# Fitting a nanobody to an acyl carrier protein dehydratase

This site mixes greasy side chains with charged glutamates and an exposed strand backbone, so a binder has to cover nonpolar surface without leaving buried polar groups unpaired. The target is a 3-hydroxymyristoyl/3-hydroxydecanoyl-(acyl carrier protein) dehydratase from Marinilabiliaceae, possibly one domain of it. All structures and outcomes here are computed predictions about the interface, not measurements.

Target sequence: MQWTIEELIPQRPPFVFVDKVMNFSEGSVTTSFEIKQDGTLVFDGFMQEAGLIENIAQSAAALEGCNAKSNNCKVKVGFIGSVKNLEISRSPKVGEILETQVNILTNAMGVNVAEGIVKSSDEIVAKCVLNIFLKED

Starting nanobody: QVQLQESGGGLVQAGGSLRLSCAASGSTFNILLMGWYRQAPGKLRELVAAIRSDGSTSYADSVKGRFTISRDNAKNTVYLQMNSLKAEDTAVYYCNAYQLGYWSLLRYWGQGTQVTVSS

The two are predicted to dock like this:
Amino acid sequence: MQWTIEELIPQRPPFVFVDKVMNFSEGSVTTSFEIKQDGTLVFDGFMQEAGLIENIAQSAAALEGCNAKSNNCKVKVGFIGSVKNLEISRSPKVGEILETQVNILTNAMGVNVAEGIVKSSDEIVAKCVLNIFLKED
Amino acid sequence: QVQLQESGGGLVQAGGSLRLSCAASGSTFNILLMGWYRQAPGKLRELVAAIRSDGSTSYADSVKGRFTISRDNAKNTVYLQMNSLKAEDTAVYYCNAYQLGYWSLLRYWGQGTQVTVSS
């Protein structure tokens, strides 16, 4: 990708939970993130549940960023209204690389229903559905 | 802003019990996750227990069967009942919370409460 994550999402260090966008399309993004020993929300060598949710949320923001850049449009602001169907099978450890896919299941009237699936070594470690309220300006 | 206030720490004999409380105040709408972490001298901060808004819970292996996290949504308060306390449970215990925000979770920490388990 020719865009850095800082160009795509509003979050800044130390609260950045996406390293880069691997690929995207109109309704889908795949991101990567390496869990580092000194990383935010890494306690005792494990990424905490909130970090996995944050990785999904920031990946959704990155999809919006990619769409805005591709279309020369203004980035929309997204409020997370809910987190549904949250399943976390384990806390991944330092050295694992998270590959997260966000898919927009429904987009109507400024509301995105986004499914997030976090994998490490092709194993699902977390998934949820975000209801995101989008707003321009 | 959310403010978190812990209480209930203190000195207790091994085998005894303590109940920690964490009251959330301020703009407490849409708190997704609350929990307890602890840090002993010379050790890293570790998760003890967490509870989601839907009531589901998680625990560190070292405290399973001895500690119970619970939530009183009307009081915006989370409790940690600690039974069968051991010397290795000695630590500062911190409450934390995660609130839904813009493209992110908002995170908050309490100031911590000391728990000391003596033999």
């Amino acid at each position: 990708m020719q865009w850095t994550i800082e160009e795509l999402i509003p979050q800044r260090p130390p609260f950045v939970f996406v390293d880069k966008v691997m690929n995207f399309s109109e309704g889908s993004v795949t991101t990567s993130f390496e869990i580092k020993q000194d990383g935010t929300l890494v306690f005792d060598g494990f990424m905490q549940e909130a970090g996995l949710i944050e990785n999904i949320a920031q990946s959704a923001a990155a999809l919006e960023g990619c769409n805005a850049k591709s279309n020369n449009c203004k980035v929309k602001v997204g409020f997370i209204g809910s987190v549904k169907n949250l399943e976390i099978s384990r806390s991944p450890k330092v050295g694992e690389i998270l590959e997260t896919q966000v898919n927009i299941l429904t987009n109507a009237m400024g509301v995105n229903v986004a499914e997030g699936i976090v994998k490490s070594s092709d194993e699902i470690v977390a998934k949820c559905v975000l209801n995101i309220f989008l707003k321009e300006d | 802003q959310v403010q978190l206030q812990e209480s209930g720490g203190g000195l207790v004999q091994a085998g005894g019990s303590l109940r920690l409380s964490c009251a959330a105040s301020g703009s407490t709408f849409n708190i997704l996750l609350m929990g307890w972490y602890r840090q002993a001298p010379g050790k890293l901060r570790e998760l003890v227990a967490a509870i989601r808004s839907d009531g589901s819970t998680s625990y560190a292996d070292s405290v399973k069967g001895r500690f119970t996290i619970s939530r009183d949504n009307a009081k915006n308060t989370v409790y940690l009942q600690m039974n069968s306390l051991k010397a290795e449970d000695t630590a500062v215990y911190y409450c934390n919370a995660y609130q839904l925000g813009y493209w992110s979770l908002l995170r908050y920490w309490g100031q911590g409460t000391q728990v000391t388990v003596s033999s």

Numbering is sequential along each chain and follows no antibody scheme. Every substitution is in the binder, and each step is made on, and compared with, the best design so far.

## CDR3 along the target's strand and helix

Problem: Is the L100K, W103S variant a gain or a loss for predicted binding?

Solution: Seemingly a large loss. In CDR3, L100 lies against target I80 and S82, while W103 fills a pocket lined by target P10, A60, A61, E64, V77, G78, I132 and L134. The variant has no reliable pose. Serine would leave that pocket mostly empty and lysine would bring charge beside an isoleucine, so either could be responsible.

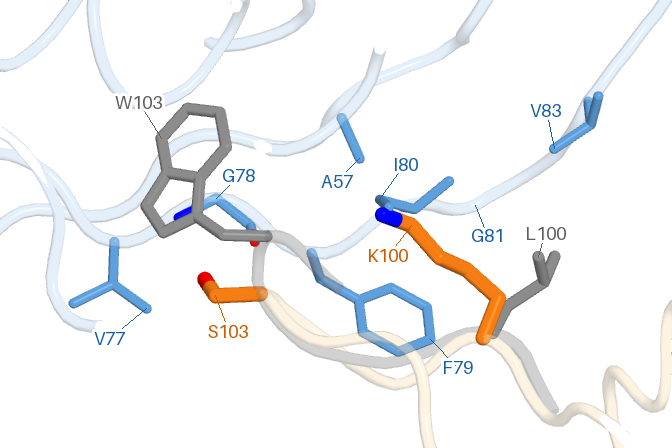
L100K and W103S, laid onto the earlier design's pose near target V77 to G81, with old side chains gray, new ones orange and target residues blue. The close-ups each come from a single predicted structure, whose polar contacts are dashed; some don't hold up in repeat predictions, and the text doesn't count them.

Problem: What is the predicted binding outcome of Y98V with G101L?

Solution: A large reduction. Binder Y98 covers target L41 and A50, and G101 forms a backbone-to-backbone hydrogen bond with target I80. No dependable complex emerges after the change. Valine may be too short to replace the ring, and leucine may crowd the backbone pairing.

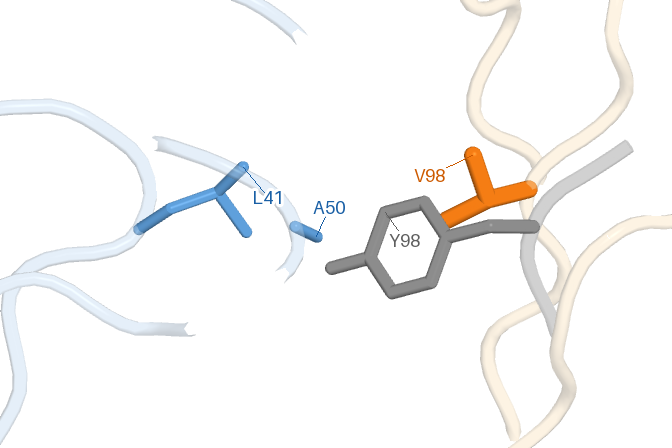
Y98V beside target L41 and A50.

Problem: Would G101E with L105I make the binder better in the model?

Solution: Probably not; it looks far worse. Binder L105 rests on target A50 and I53, and its backbone hydrogen-bonds to target E54. The variant's placement is too uncertain to read new contacts. Leucine to isoleucine is chemically mild, which makes the added bulk and charge at 101 the likelier cause.

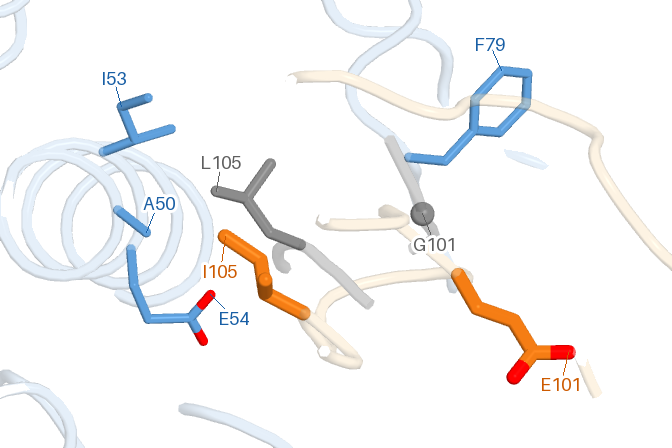
G101E and L105I near target A50, I53, E54 and F79.

Problem: Should we expect a gain or a loss in binding from L100A with S104F?

Solution: Seemingly a large loss, with no trustworthy pose. Binder S104 hydrogen-bonds to target Q11 and E54, which a phenylalanine side chain cannot do. Alanine at 100 also has less surface to offer target I80 and S82. The two effects cannot be separated.

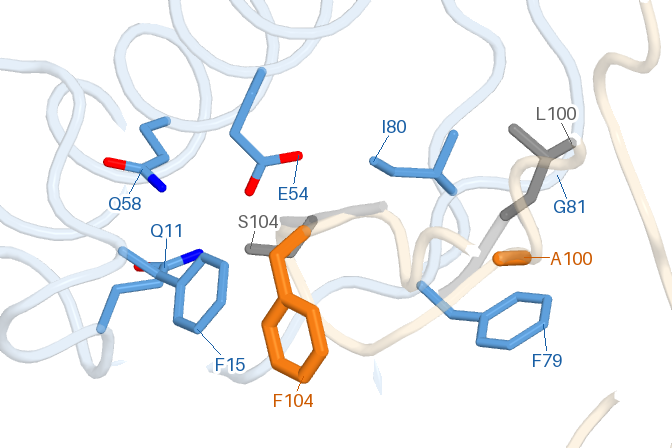
L100A and S104F near target Q11, E54 and I80.

## The polar contacts of CDR2 and CDR3

Problem: What do R52I and S104M do to modelled binding?

Solution: They reduce it greatly. R52, in CDR2, forms a salt bridge with target E49, and both lies against target L86 and hydrogen-bonds to its backbone. The model cannot place the variant with confidence. Both substitutions put a nonpolar side chain where a polar one has partners, plausibly leaving target E49 and E54 less well satisfied.

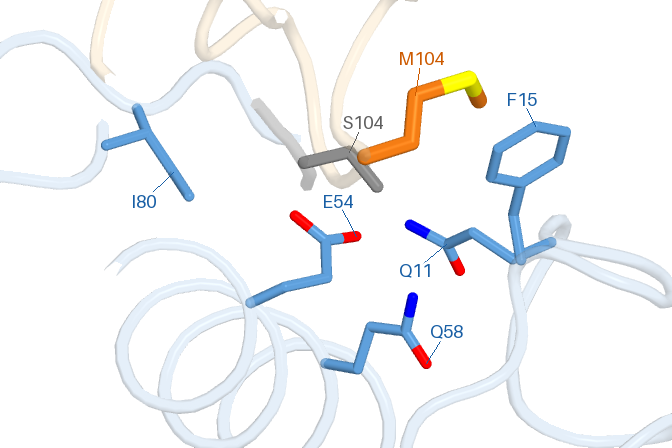
S104M near target Q11, E54 and Q58.

Problem: Would R52H with R107Y be expected to make a better binder?

Solution: Probably not; it looks much worse. Binder H52 still touches target L86 but loses the salt bridge and the hydrogen bond. In CDR3, Y107 keeps arginine's contact with target F15, adds L41 and hydrogen-bonds to E54. Those additions do not rescue the pair, perhaps because the shorter, mostly neutral histidine cannot stand in for arginine.

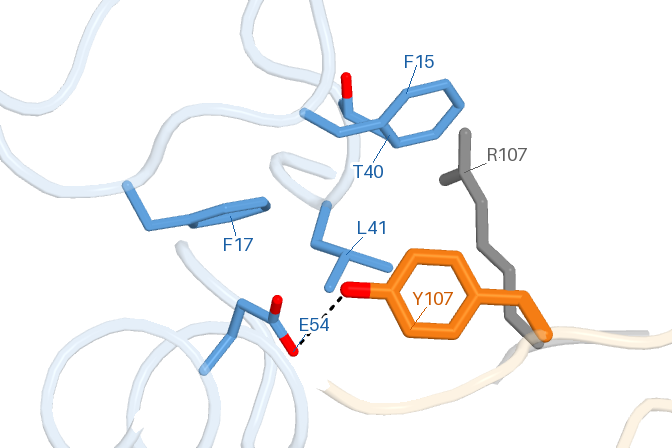
R107Y near target F15, L41 and E54.

Problem: Does G101N with R107Y come out as a gain or a loss for predicted binding?

Solution: Seemingly a large loss. No convincing pose remains to show whether the hydrogen bond from binder 101 to target I80, or the contact of 107 with target F15, survives. Y107 allows a pose in the previous step, so suspicion falls on asparagine at 101, though tyrosine may cost something too.

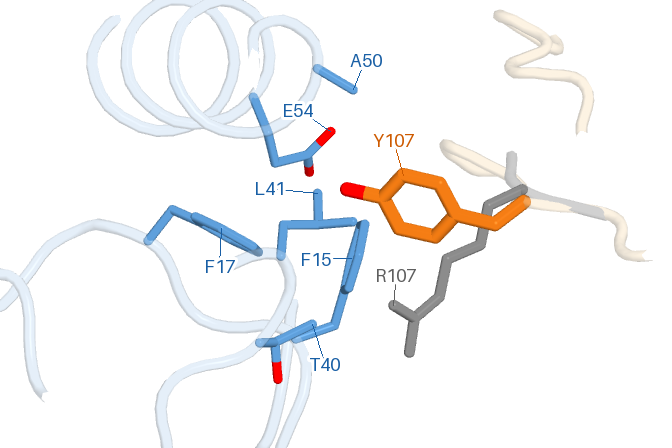
R107Y, laid onto the earlier design's pose, near target F15, L41 and E54.

Problem: What is the computed binding outcome of Y98N with S104K?

Solution: A large reduction. Binder N98 leaves target L41 and only grazes A50. K104 brushes target Q11, E54, A57 and I80 without serine's hydrogen bonds, so a positive charge near E54 is apparently not enough. Elsewhere, binder L33 reaches target A50, S58 hydrogen-bonds to target E49 and R107 meets target L41, without making up the difference.

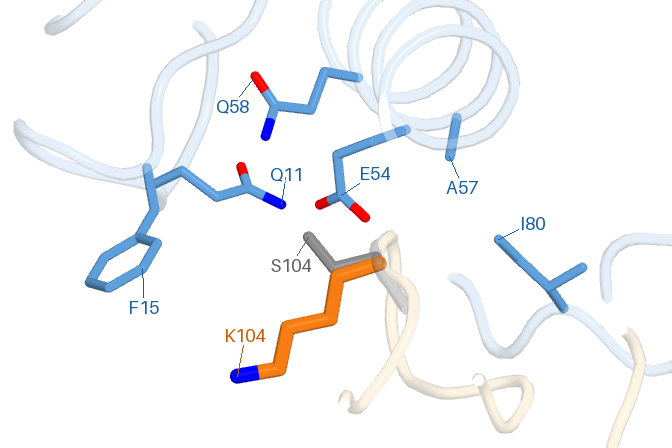
S104K near target Q11, E54, A57 and I80.

Problem: Would R52V with Y102V improve the modelled binder?

Solution: Probably not; it looks worse. Binder V52 keeps touching target L86 but gives up both polar bonds, and V102 retains target V77 while losing F79. Binder L33 shifts from target E49 to A50, L47 meets target Q48, and S58 hydrogen-bonds to target E49. Losing either the salt bridge or the aromatic contact could explain the decline.

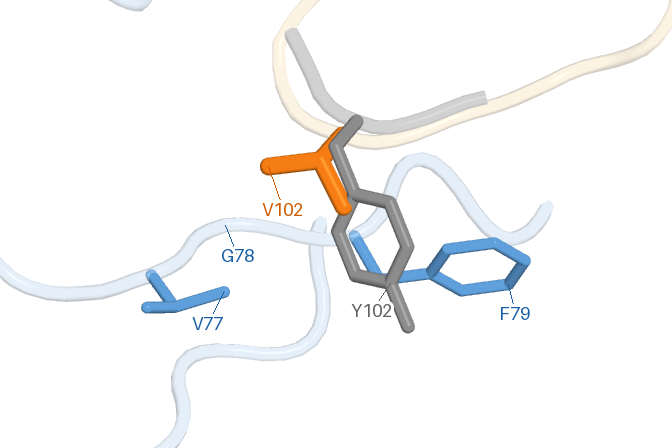
Y102V beside target V77, G78 and F79.

## Around the target's helix and the tryptophan pocket

Problem: Is L33I with S58N a gain or a loss for predicted binding?

Solution: Seemingly a gain, and this becomes the best design so far. In CDR1, I33 lies against target E49 just as leucine does. In CDR2, S58 only skims E49, and N58 has no consistent contact. The contacts do not explain the improvement, and neither substitution can be credited alone.

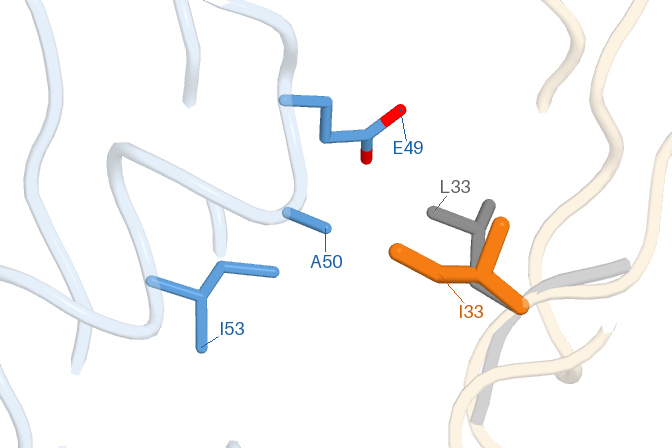
L33I near target E49, A50 and I53.

Problem: What happens to predicted binding with I33F and W103F?

Solution: It falls sharply. Binder F33 reaches target A50 and I53 as well as E49. F103 keeps its backbone bonds to target Q11 and G78, but loses P10, L134 and the hydrogen bond to the K76 backbone, for which it lacks tryptophan's ring NH. Binder S104 also lets go of target Q11, and smaller contacts shift around binder N30, L32 and L100. An underfilled pocket is a plausible cause, though F33 may contribute.

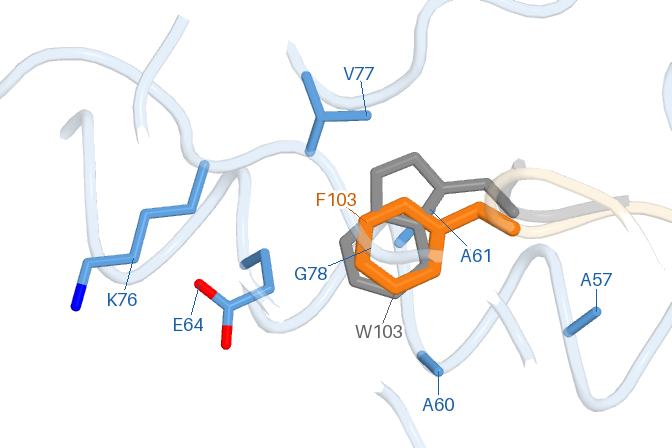
W103F among target A60, A61, E64, K76, V77 and G78.

Problem: Would S56G with Y98H make the binder better, by prediction?

Solution: Probably, yes, and both are carried forward. Position 56, in CDR2, has no stable target contact before or after. Binder H98 covers target L41 and A50 as tyrosine does, suggesting that a flat ring suits this patch, unlike valine or asparagine. Binder L32 gains target I53, I33 gains target A50 and framework R45 gains target F43, while R52 loses its hydrogen bond to target L86. The benefit may lie in this resettling.

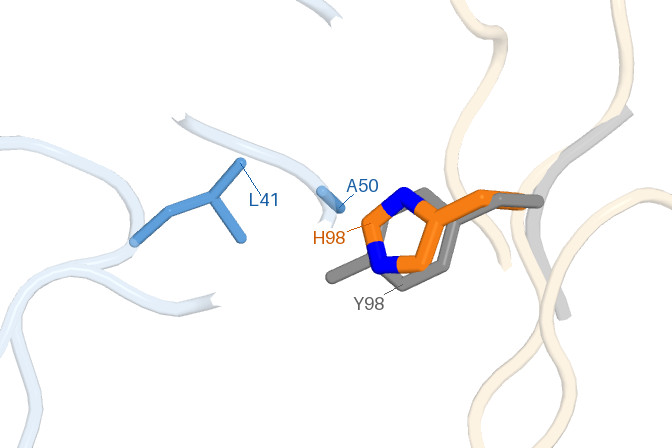
Y98H beside target L41 and A50.

## CDR3 near target F15 and E54

Problem: In the model, is L106I with R107P a gain or a loss for binding?

Solution: Seemingly a gain, making this the best design so far. Neither leucine nor isoleucine at 106 holds a lasting target contact. Binder R107 by now touches target F15 and L41, whereas P107 keeps only F15. Contacts alone do not account for the result; proline and a branched neighbour might stiffen the loop in a useful shape.

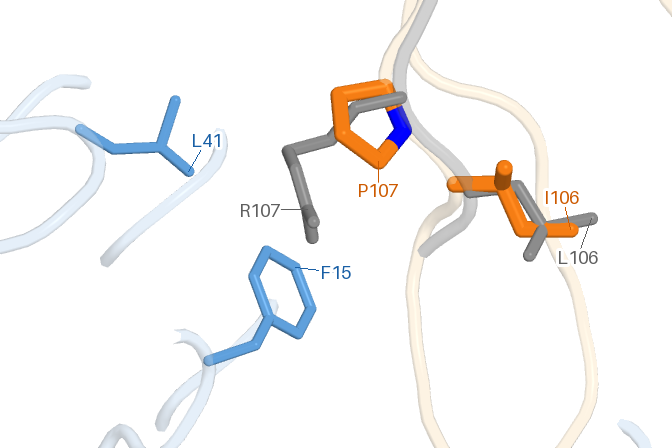
L106I and R107P near target F15 and L41.

Problem: What binding outcome is predicted for S104M with L105M?

Solution: A large reduction. Binder M104 makes only glancing contact with target Q11, E54, A57 and I80, and serine's hydrogen bonds are gone. M105 keeps target I53 and the backbone bond to E54 and adds A50, while binder I33 loses target E49. Position 104 is the likelier cause, since every larger residue tried there accompanies a steep drop.

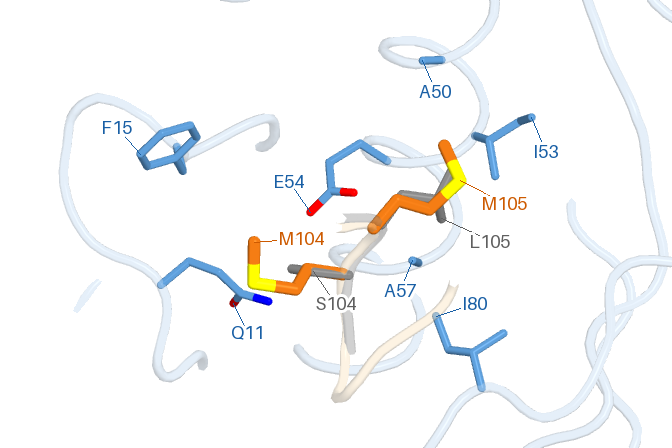
S104M and L105M near target Q11, A50, I53 and E54.

Problem: Would G101S with L105I be expected to make the binder better?

Solution: Probably not; it looks about unchanged, and the pair is not kept. Binder S101 preserves the backbone bond with target I80, and I105 adds I80 to its contacts with target I53 and E54. Binder N58 gains a hydrogen bond to target E49, while I33 loses E49 and L100 loses target V83. Isoleucine's acceptability here points to G101E in the earlier pairing, although the surrounding design differs.

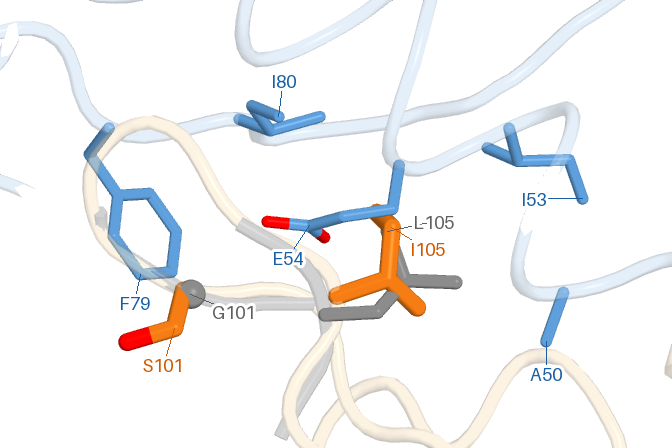
G101S and L105I near target I53, E54, F79 and I80.

## The whole interface

The best design overall carries L33I, S56G, S58N, Y98H, L106I and R107P. Its predicted binding is far better than that of the start, and its interface is modelled with confidence.

Final nanobody: QVQLQESGGGLVQAGGSLRLSCAASGSTFNILIMGWYRQAPGKLRELVAAIRSDGGTNYADSVKGRFTISRDNAKNTVYLQMNSLKAEDTAVYYCNAHQLGYWSLIPYWGQGTQVTVSS

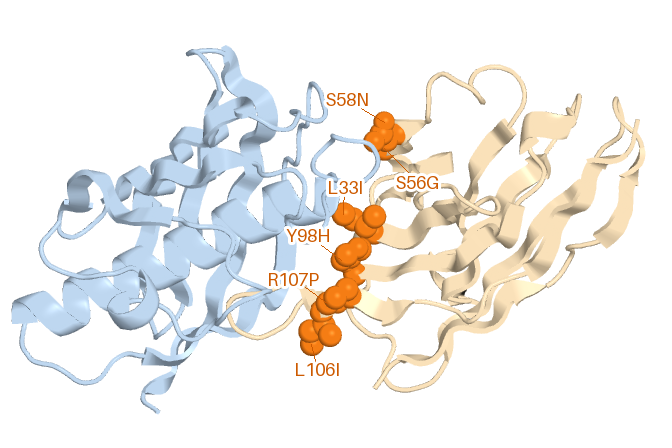
The final complex, with the target pale blue, the binder pale orange and side chains that differ from the start shown as orange spheres.

## What this target wants

The predictions favor an interface carried by CDR3, though paired substitutions make each preference an inference. Binder 103 suits tryptophan, which fills the pocket from target P10 to L134. Position 104 suits a small hydroxyl for target Q11 and E54, and 101 suits glycine or serine, preserving the backbone pairing with target I80.

Around that core, the favored designs have aliphatic side chains at binder 100 and 105, and rings at 98 and 102 against target L41 and F79 respectively. Proline fits at 107, beside target F15. Outside CDR3, they keep R52 paired with target E49, and L32 and I33 against the target's helix. Framework Y37, R45 and W109 gather on target F43. Binder E46 sits near target D44, a like-charge pairing that remains untested.

The predictions argue against shrinking W103, putting anything larger than serine at 101 or 104, dropping the ring at 98, making 100 tiny or charged, and giving up the R52 salt bridge. Extra contacts elsewhere do not appear to repay those losses.